# Substitutions in a minibinder against a bacterial PilZ domain-containing protein

The target was a PilZ domain-containing protein from bacteria.

Target sequence: MKNPNAERRRFPRIDKSLPLKVAANGYDFITYTHNLSCVGTYCRVNKYIPPFTKISIKLSLPTESGNKEHRVECDGVVVRTDDEKEGGFNIAVFFNRIRDTQKEKLSEYINQFANREPASLQG

Starting minibinder sequence: HPTVAQLQEIFERNLARFQRRGKLVGRAGRREIWREFERYFAEMAELFEEARAREAAEARRRRNQ

Here is the predicted structure of the unmutated complex.
């Protein structure tokens, strides 16, 4: 029901669980995404991280060959922190600083899963 | 139209303001500030991506000269 708000979004999101390393306030930890777009991610964390916190992210993107991963590094800011019913938290992160080459890798990965809405063609 | 660098500066200034406001209020007040920031973030994400696209297009044009 809440997803009707996605009409204002121009950034496709993929529901893939990908490993990422988060560094915040002197702590490093590995977690997994719930979803990912070219502008941000939603992921689980074991410690409370308040909104407005700057974090560093290293995201691992699998390749077609399956034996190598492309690493995307960026800085982000926590936009929202949600309680998780079974313990822990979920954070929504905006990638506020990402180099163009890293952004291209991220966008290419996401685009391979994004389906363009079929035009209202008769077939 | 603002550049990516200009938007980064604006975002950093506003982030610092939100952080300071968050320290001055209690728990309920912080949640209200967080909601305000979430709305602001949605607008900034669109502006950043538009600026990045413009700069990429300009860079391509310069290489073709």
């Amino acid at each position: 029901m809440k997803n009707p708000n996605a009409e204002r979004r121009r950034f496709p999101r993929i529901d893939k669980s990908l490993p990422l390393k988060v560094a915040a306030n002197g702590y490093d930890f590995i977690t997994y995404t719930h979803n990912l777009s070219c502008v941000g991610t939603y992921c689980r964390v074991n410690k409370y991280i308040p909104p407005f916190t700057k974090i560093s992210i290293k995201l691992s993107l699998p390749t077609e060959s399956g034996n190598k991963e492309h690493r995307v590094e960026c800085d982000g800011v926590v936009v929202r922190t949600d309680d998780e019913k079974e313990g822990g938290f979920n954070i929504a992160v905006f990638f506020n600083r990402i180099r163009d080459t890293q952004k291209e890798k991220l966008s290419e990965y996401i685009n391979q899963f994004a389906n363009r809405e079929p035009a209202s063609l008769q077939g | 139209h603002p550049t990516v660098a200009q938007l980064q500066e604006i975002f950093e200034r506003n982030l610092a303001r939100f952080q300071r406001r968050g320290k001055l209020v209690g728990r309920a007040g912080r949640r209200e500030i967080w909601r305000e920031f979430e709305r602001y973030f949605a607008e900034m994400a669109e502006l950043f991506e538009e600026a990045r696209a413009r700069e990429a297009a300009e860079a391509r044009r310069r290489r073709n000269q």

All structures and outcomes here were predicted by a model, and none was measured in a laboratory.

## 1. W34Q

In the binder's second helix, W34 rested against target P51 and F52. Replacing it with glutamine made predicted binding stronger. Q34 kept the P51 contact, exchanged F52 for target R80 and formed a hydrogen bond to the backbone of target T81. A flexible amide probably suited this spot because it could reach a backbone partner that the bulky indole had not. W34Q was carried into the parent sequence.

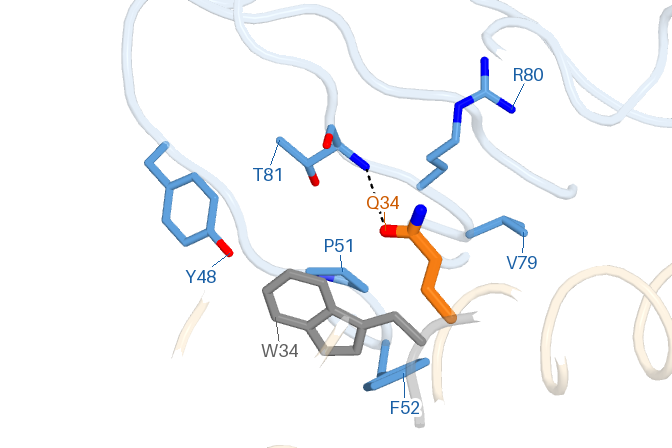
W34Q near target P51, F52, R80 and T81, with the old side chain in gray, the new one in orange and target residues in blue. Only one of the repeated predictions is pictured each time, with dashes for its possible hydrogen bonds; the discussion ignores those that don't recur across predictions.

## 2. F11R and A45Y

Binder F11, in the first helix, lay against target V77, F94 and N96, while binder A45, in the second, touched F94 and the target's own F11. The double mutant was far less likely to bind, by the model, and was discarded. It could not be placed on the target with confidence. A charge on a largely hydrophobic patch or a large ring in a small space could each have been responsible.

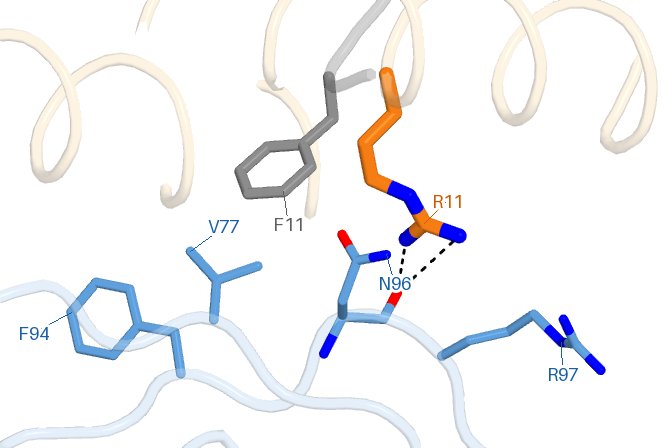
Binder F11R beside target V77, F94, N96 and R97.

## 3. A42Y

A42, in the binder's second helix, had no consistent contact with the target. With tyrosine there, predicted binding was about the same. Y42 only grazed target R13, and binder E38 stopped packing against target R80. The ring apparently found little surface to bury, and the parent sequence kept its alanine.

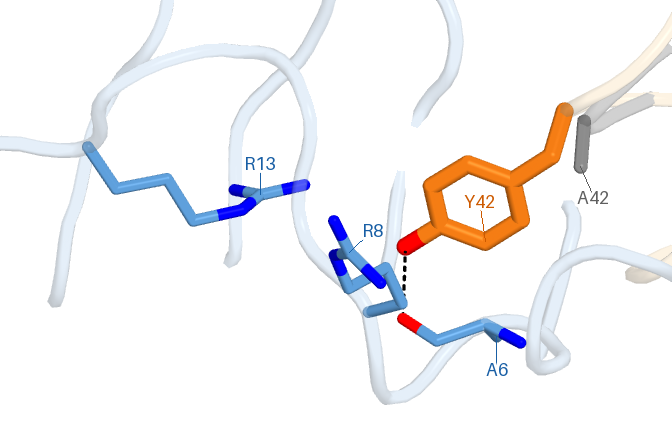
Binder A42Y with target A6, R8 and R13.

## 4. F11L and F48N

This mutant replaced two binder rings: F11, which touched target V77, F94 and N96, and F48, which met F94 from the second helix. It underperformed in silico by a wide margin. L11 retained only N96 and N48 had no lasting contact, although binder F41 gained target V77. Uncovering the hydrophobic surface around F94 was a plausible cause, but the cost could not be divided between the substitutions. Neither was kept.

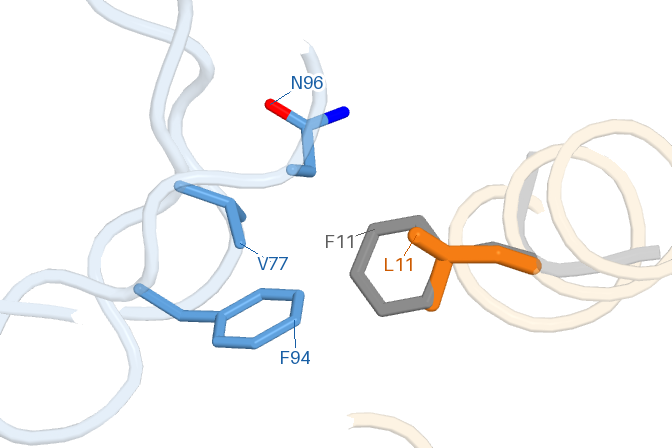
Binder F11L next to target V77, F94 and N96.

## 5. F37L

From the second helix, binder F37 spanned target F52, V77 and V79. Leucine at this position gave a much poorer predicted binder. L37 still touched F52 and V79 but lost V77, which binder F41 picked up, and binder E49 lost target V39. Hydrophobicity alone seemed insufficient where a broad, flat ring had covered the whole patch. F37 stayed.

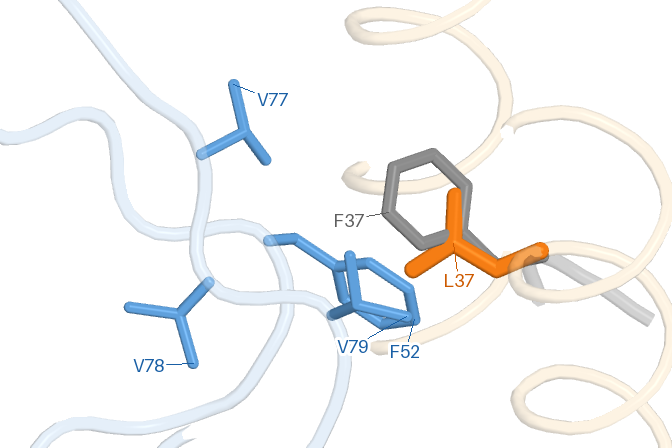
Binder F37L with target F52, V77, V78 and V79.

## 6. F18S

Binder F18, in the first helix, leaned on target F52. Predicted binding was weaker with serine, so the parent sequence stood. S18 still contacted F52, while binder F37 lost target V77. A small hydroxyl side chain probably shielded the target's ring less well than another aromatic ring did, even though the contact survived.

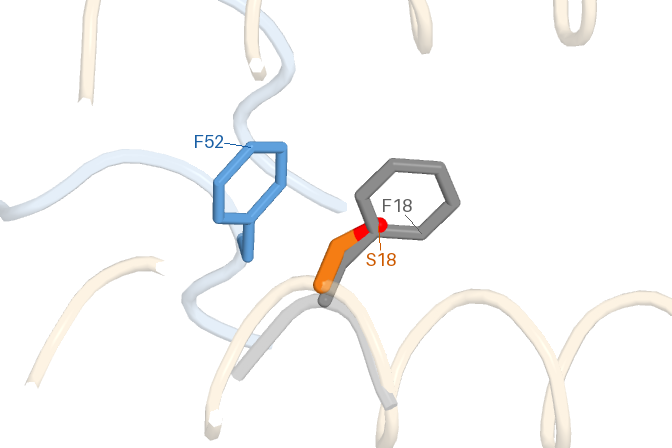
Binder F18S beside target F52.

## 7. Q8E and I33L

Binder Q8, in the first helix, lay along target R97, and binder I33, in the second, touched target F52. This mutant outperformed the parent sequence in silico, and both substitutions were carried forward. E8 kept the packing and added a salt bridge to R97, binder E12 also gained a bridge to R97, and L33 remained on F52. Pairing acids with the arginine was a likely benefit, though this mutant alone could not separate the two substitutions.

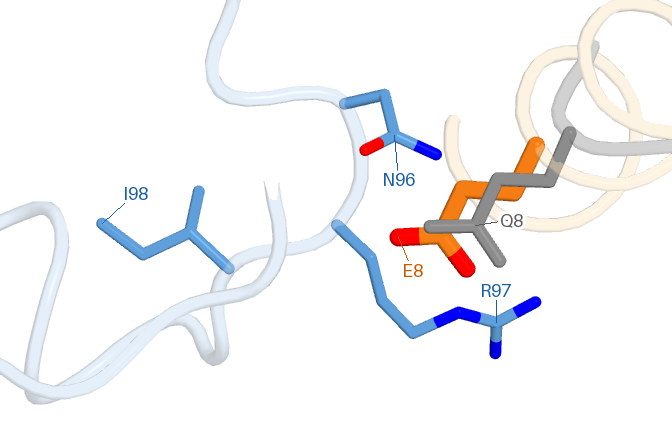
Binder Q8E near target N96, R97 and I98.

## 8. F37V

Valine was substituted for binder F37, the ring covering target F52, V77 and V79. The mutant was less likely to bind, by the model, and was not kept. V37 reached only F52. Elsewhere, binder Q34 traded target P51 for a hydrogen bond to the V79 backbone, binder F41 gained V77, and binder E12 lost its bridge to target R97. Like leucine, valine appeared unable to fill the ring's place.

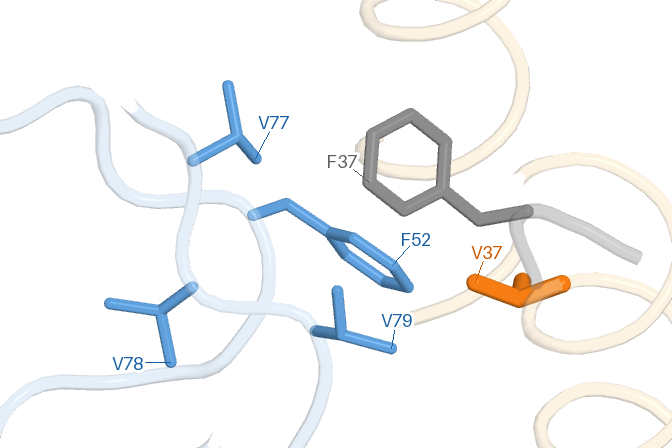
Binder F37V alongside target F52, V77, V78 and V79.

## 9. R52E

Binder R52, in the second helix, formed a hydrogen bond to the backbone of target I98 and a salt bridge to target D100. It also lay against target K103, despite their like charges. Reversing its charge made predicted binding far weaker, and the substitution was dropped. The model found no reliable arrangement for the complex. Glutamate might have complemented K103, but losing the arginine's bonds and approaching the acidic D100 probably cost more.

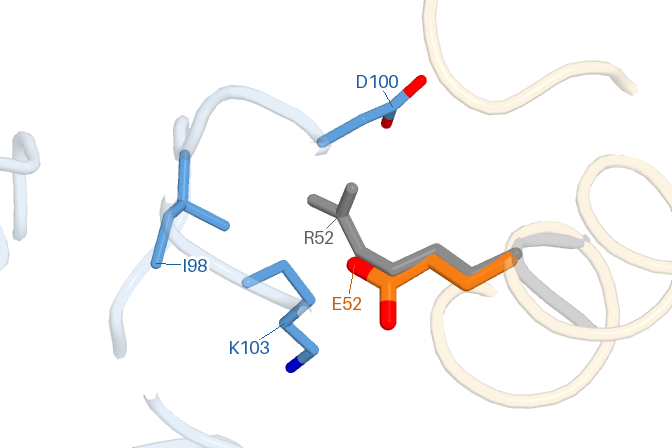
Binder R52E, with the mutant laid onto the parent's pose, near target I98, D100 and K103.

## 10. E46W

In the second helix, binder E46 formed a salt bridge with target R10 and touched target F11. The tryptophan mutant performed about as well as the parent sequence in silico and was not adopted. W46 lay against R10, without the salt bridge or the F11 contact. Packing an indole against the arginine may have roughly repaid those losses.

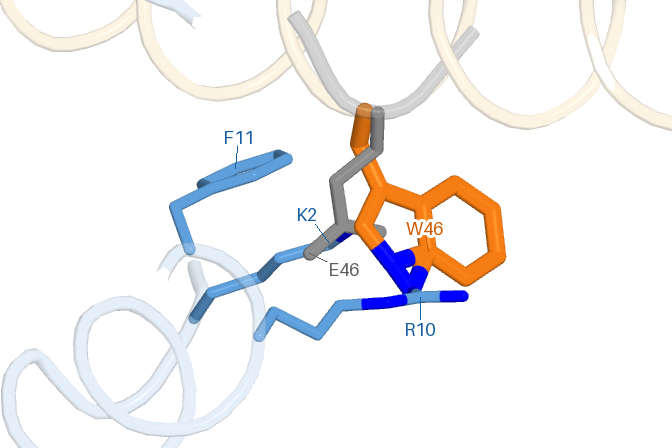
Binder E46W with target K2, R10 and F11.

## 11. F11N

Here binder F11, which sat against target V77, F94 and N96, was changed on its own. Asparagine gave a poorer predicted binder. N11 merely brushed F94 and N96, and binder R52 lost its hydrogen bond to the backbone of target I98. A short, polar amide seemed ill suited to this mostly nonpolar surface, so the phenylalanine remained.

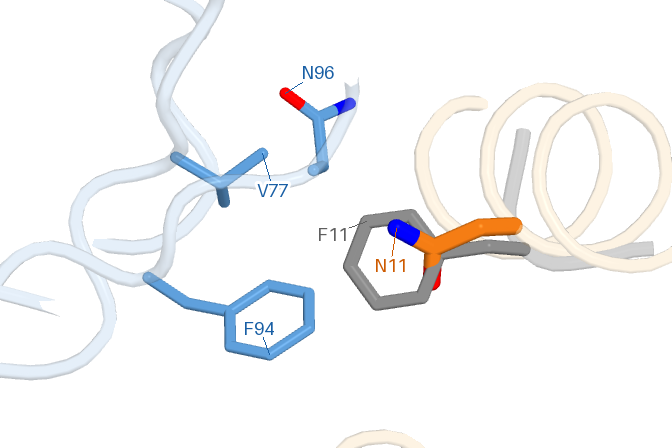
Binder F11N beside target V77, F94 and N96.

## 12. R52D

Aspartate replaced binder R52, which had engaged target I98, D100 and K103. By the model, this mutant was much less likely to bind. D52 made no stable contact, and salt bridges were lost between binder E8 and target R97 and between binder E38 and target R80. As with glutamate, an acid was probably a poor match for D100 and could not donate the backbone hydrogen bond. R52 was retained.

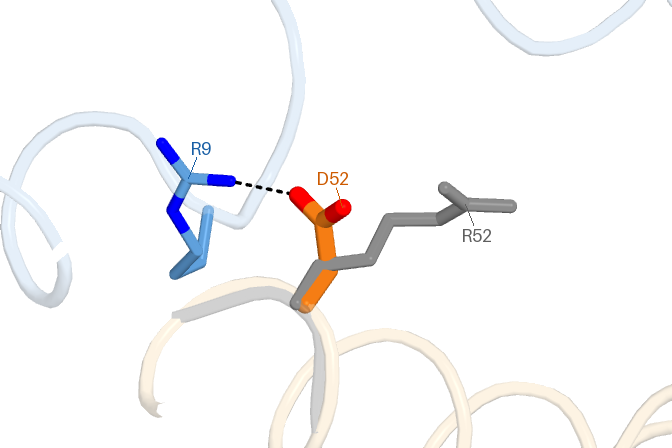
Binder R52D, with the parent binder laid onto the mutant's pose, near target R9.

## 13. E12D

From the first helix, binder E12 formed salt bridges with target K54 and R97 and a hydrogen bond with target N96. Shortening it to aspartate produced a better predicted binder, which became the parent sequence. D12 kept only the bridge to R97, so the contacts did not explain the gain. One possibility was that a shorter acid gave up less freedom of movement on pairing with the arginine.

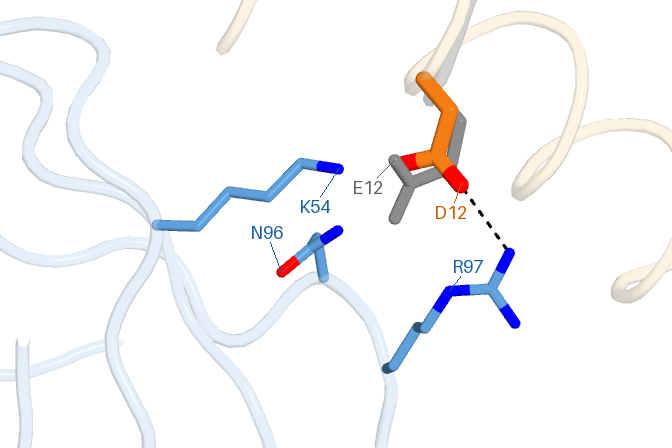
Binder E12D near target K54, N96 and R97.

## 14. E8T and Q19Y

Both substitutions fell in the binder's first helix. E8 had packed and paired with target R97, while Q19 had touched target F52 and hydrogen-bonded to its backbone. Predicted binding was far weaker, and neither was kept. The mutant's position on the target was too uncertain to assign contacts. Threonine lacked the charge for the salt bridge, and tyrosine lacked the amide that had met the backbone, so either or both could have done the damage.

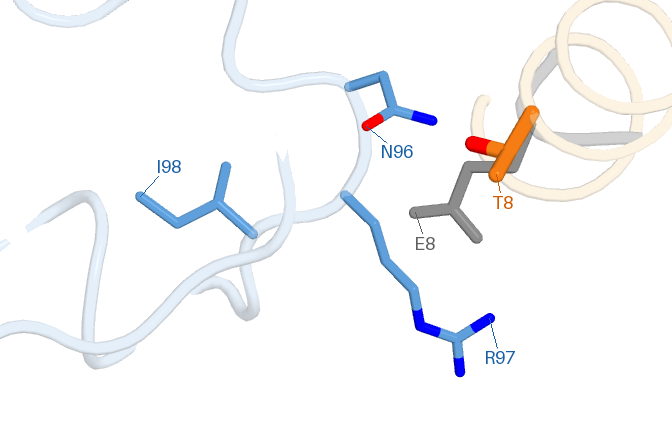
Binder E8T with target N96, R97 and I98.

## 15. F37L and R52H

In the parent sequence, binder F37 covered target F52, V77 and V79, and binder R52 bonded to the backbone of target I98 and lay against target K103. The double mutant underperformed in silico and was set aside. L37 touched only F52, while H52 stayed against K103 and hydrogen-bonded to target D100. Binder E55 came near the like-charged D100, and binder F18, E38 and E46 each lost packing. The leucine was a likely contributor, given its earlier result alone, but the histidine's effect was not isolated.

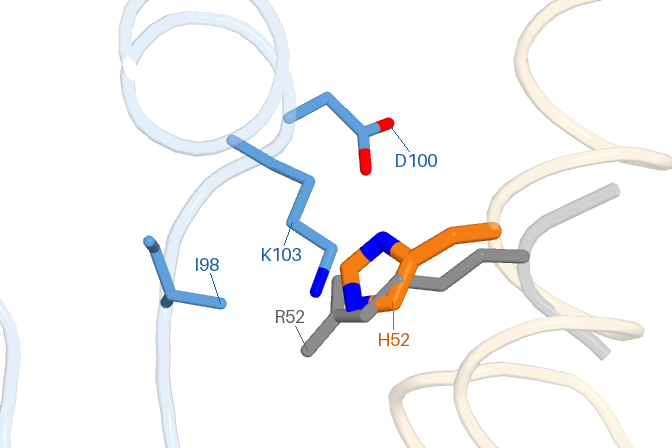
Binder R52H beside target I98, D100 and K103.

## 16. E8Q

This substitution returned binder E8, which lay along target R97 and formed a salt bridge with it, to the starting glutamine. The result was a far poorer predicted binder, and E8 stayed. Q8 preserved the packing but not the bridge. Because the two side chains are nearly the same size, this pointed to the negative charge as the important feature, and suggested that Q8E had contributed to the gain in mutant 7.

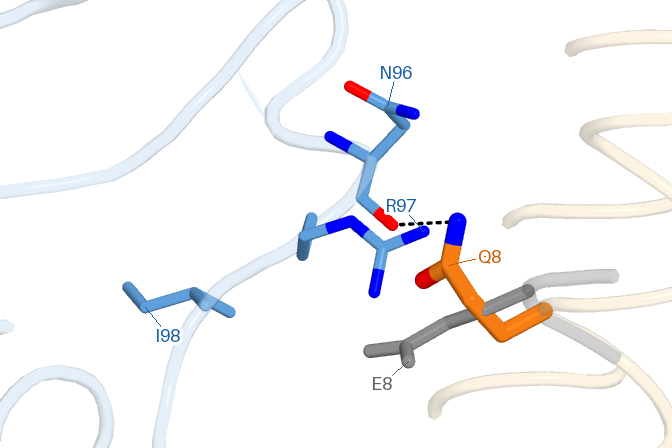
Binder E8Q next to target N96, R97 and I98.

## 17. F41A

Binder F41, in the second helix, contacted target V79 and F94. Trimming it to alanine made predicted binding stronger, and the substitution was kept. A41 touched only F94, while binder Q34 gained a hydrogen bond to the V79 backbone. Removing a ring from between other bulky side chains may have let the helix settle more favorably, although the contacts did not directly show crowding.

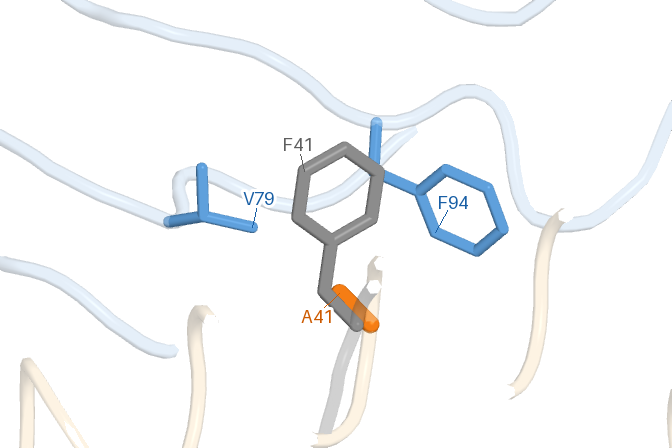
Binder F41A with target V79 and F94.

## The final sequence and what the predictions favored

Mutant 17 was the best of the series. Carrying Q8E, E12D, I33L, W34Q and F41A, it far outperformed the starting minibinder in silico, and its interface was predicted with confidence.

Final sequence: HPTVAQLEEIFDRNLARFQRRGKLVGRAGRRELQREFERYAAEMAELFEEARAREAAEARRRRNQ

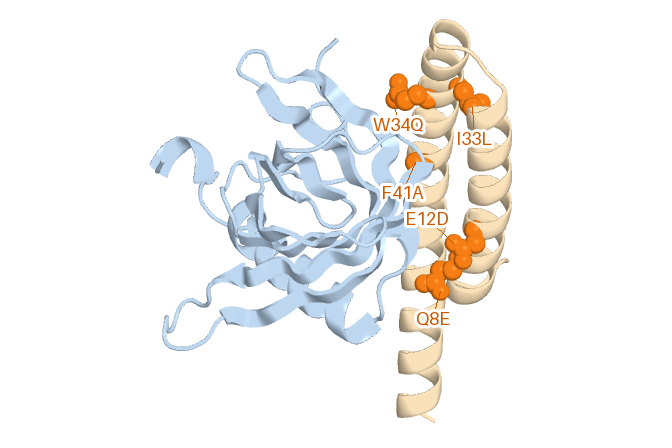
The whole final complex, with the target in pale blue, the binder in pale orange and side chains that differ from the start as orange spheres.

The predictions favored aromatic cover for the target's hydrophobic surface at F52, V77, V79 and F94. Phenylalanine did better than every replacement tried at binder positions 11, 18 and 37. Binder L15, L33 and F48 also lined this surface, though none was tested alone. Bulk did not help everywhere: alanine was preferred at binder position 41, glutamine that reached the target backbone was preferred at 34, and new rings at 42 and 46 made little difference.

Around that core, the model favored acids facing target R97, namely glutamate at binder position 8 and aspartate at 12, and arginine at binder position 52 near target D100. The final binder also paired E38, E46 and E49 with target R80, R10 and K103, respectively, and bonded Q19 to the backbone of target F52. The predictions argued against an acid at binder position 52, loss of the charge at 8, and smaller or polar replacements for the rings at 11, 18 and 37.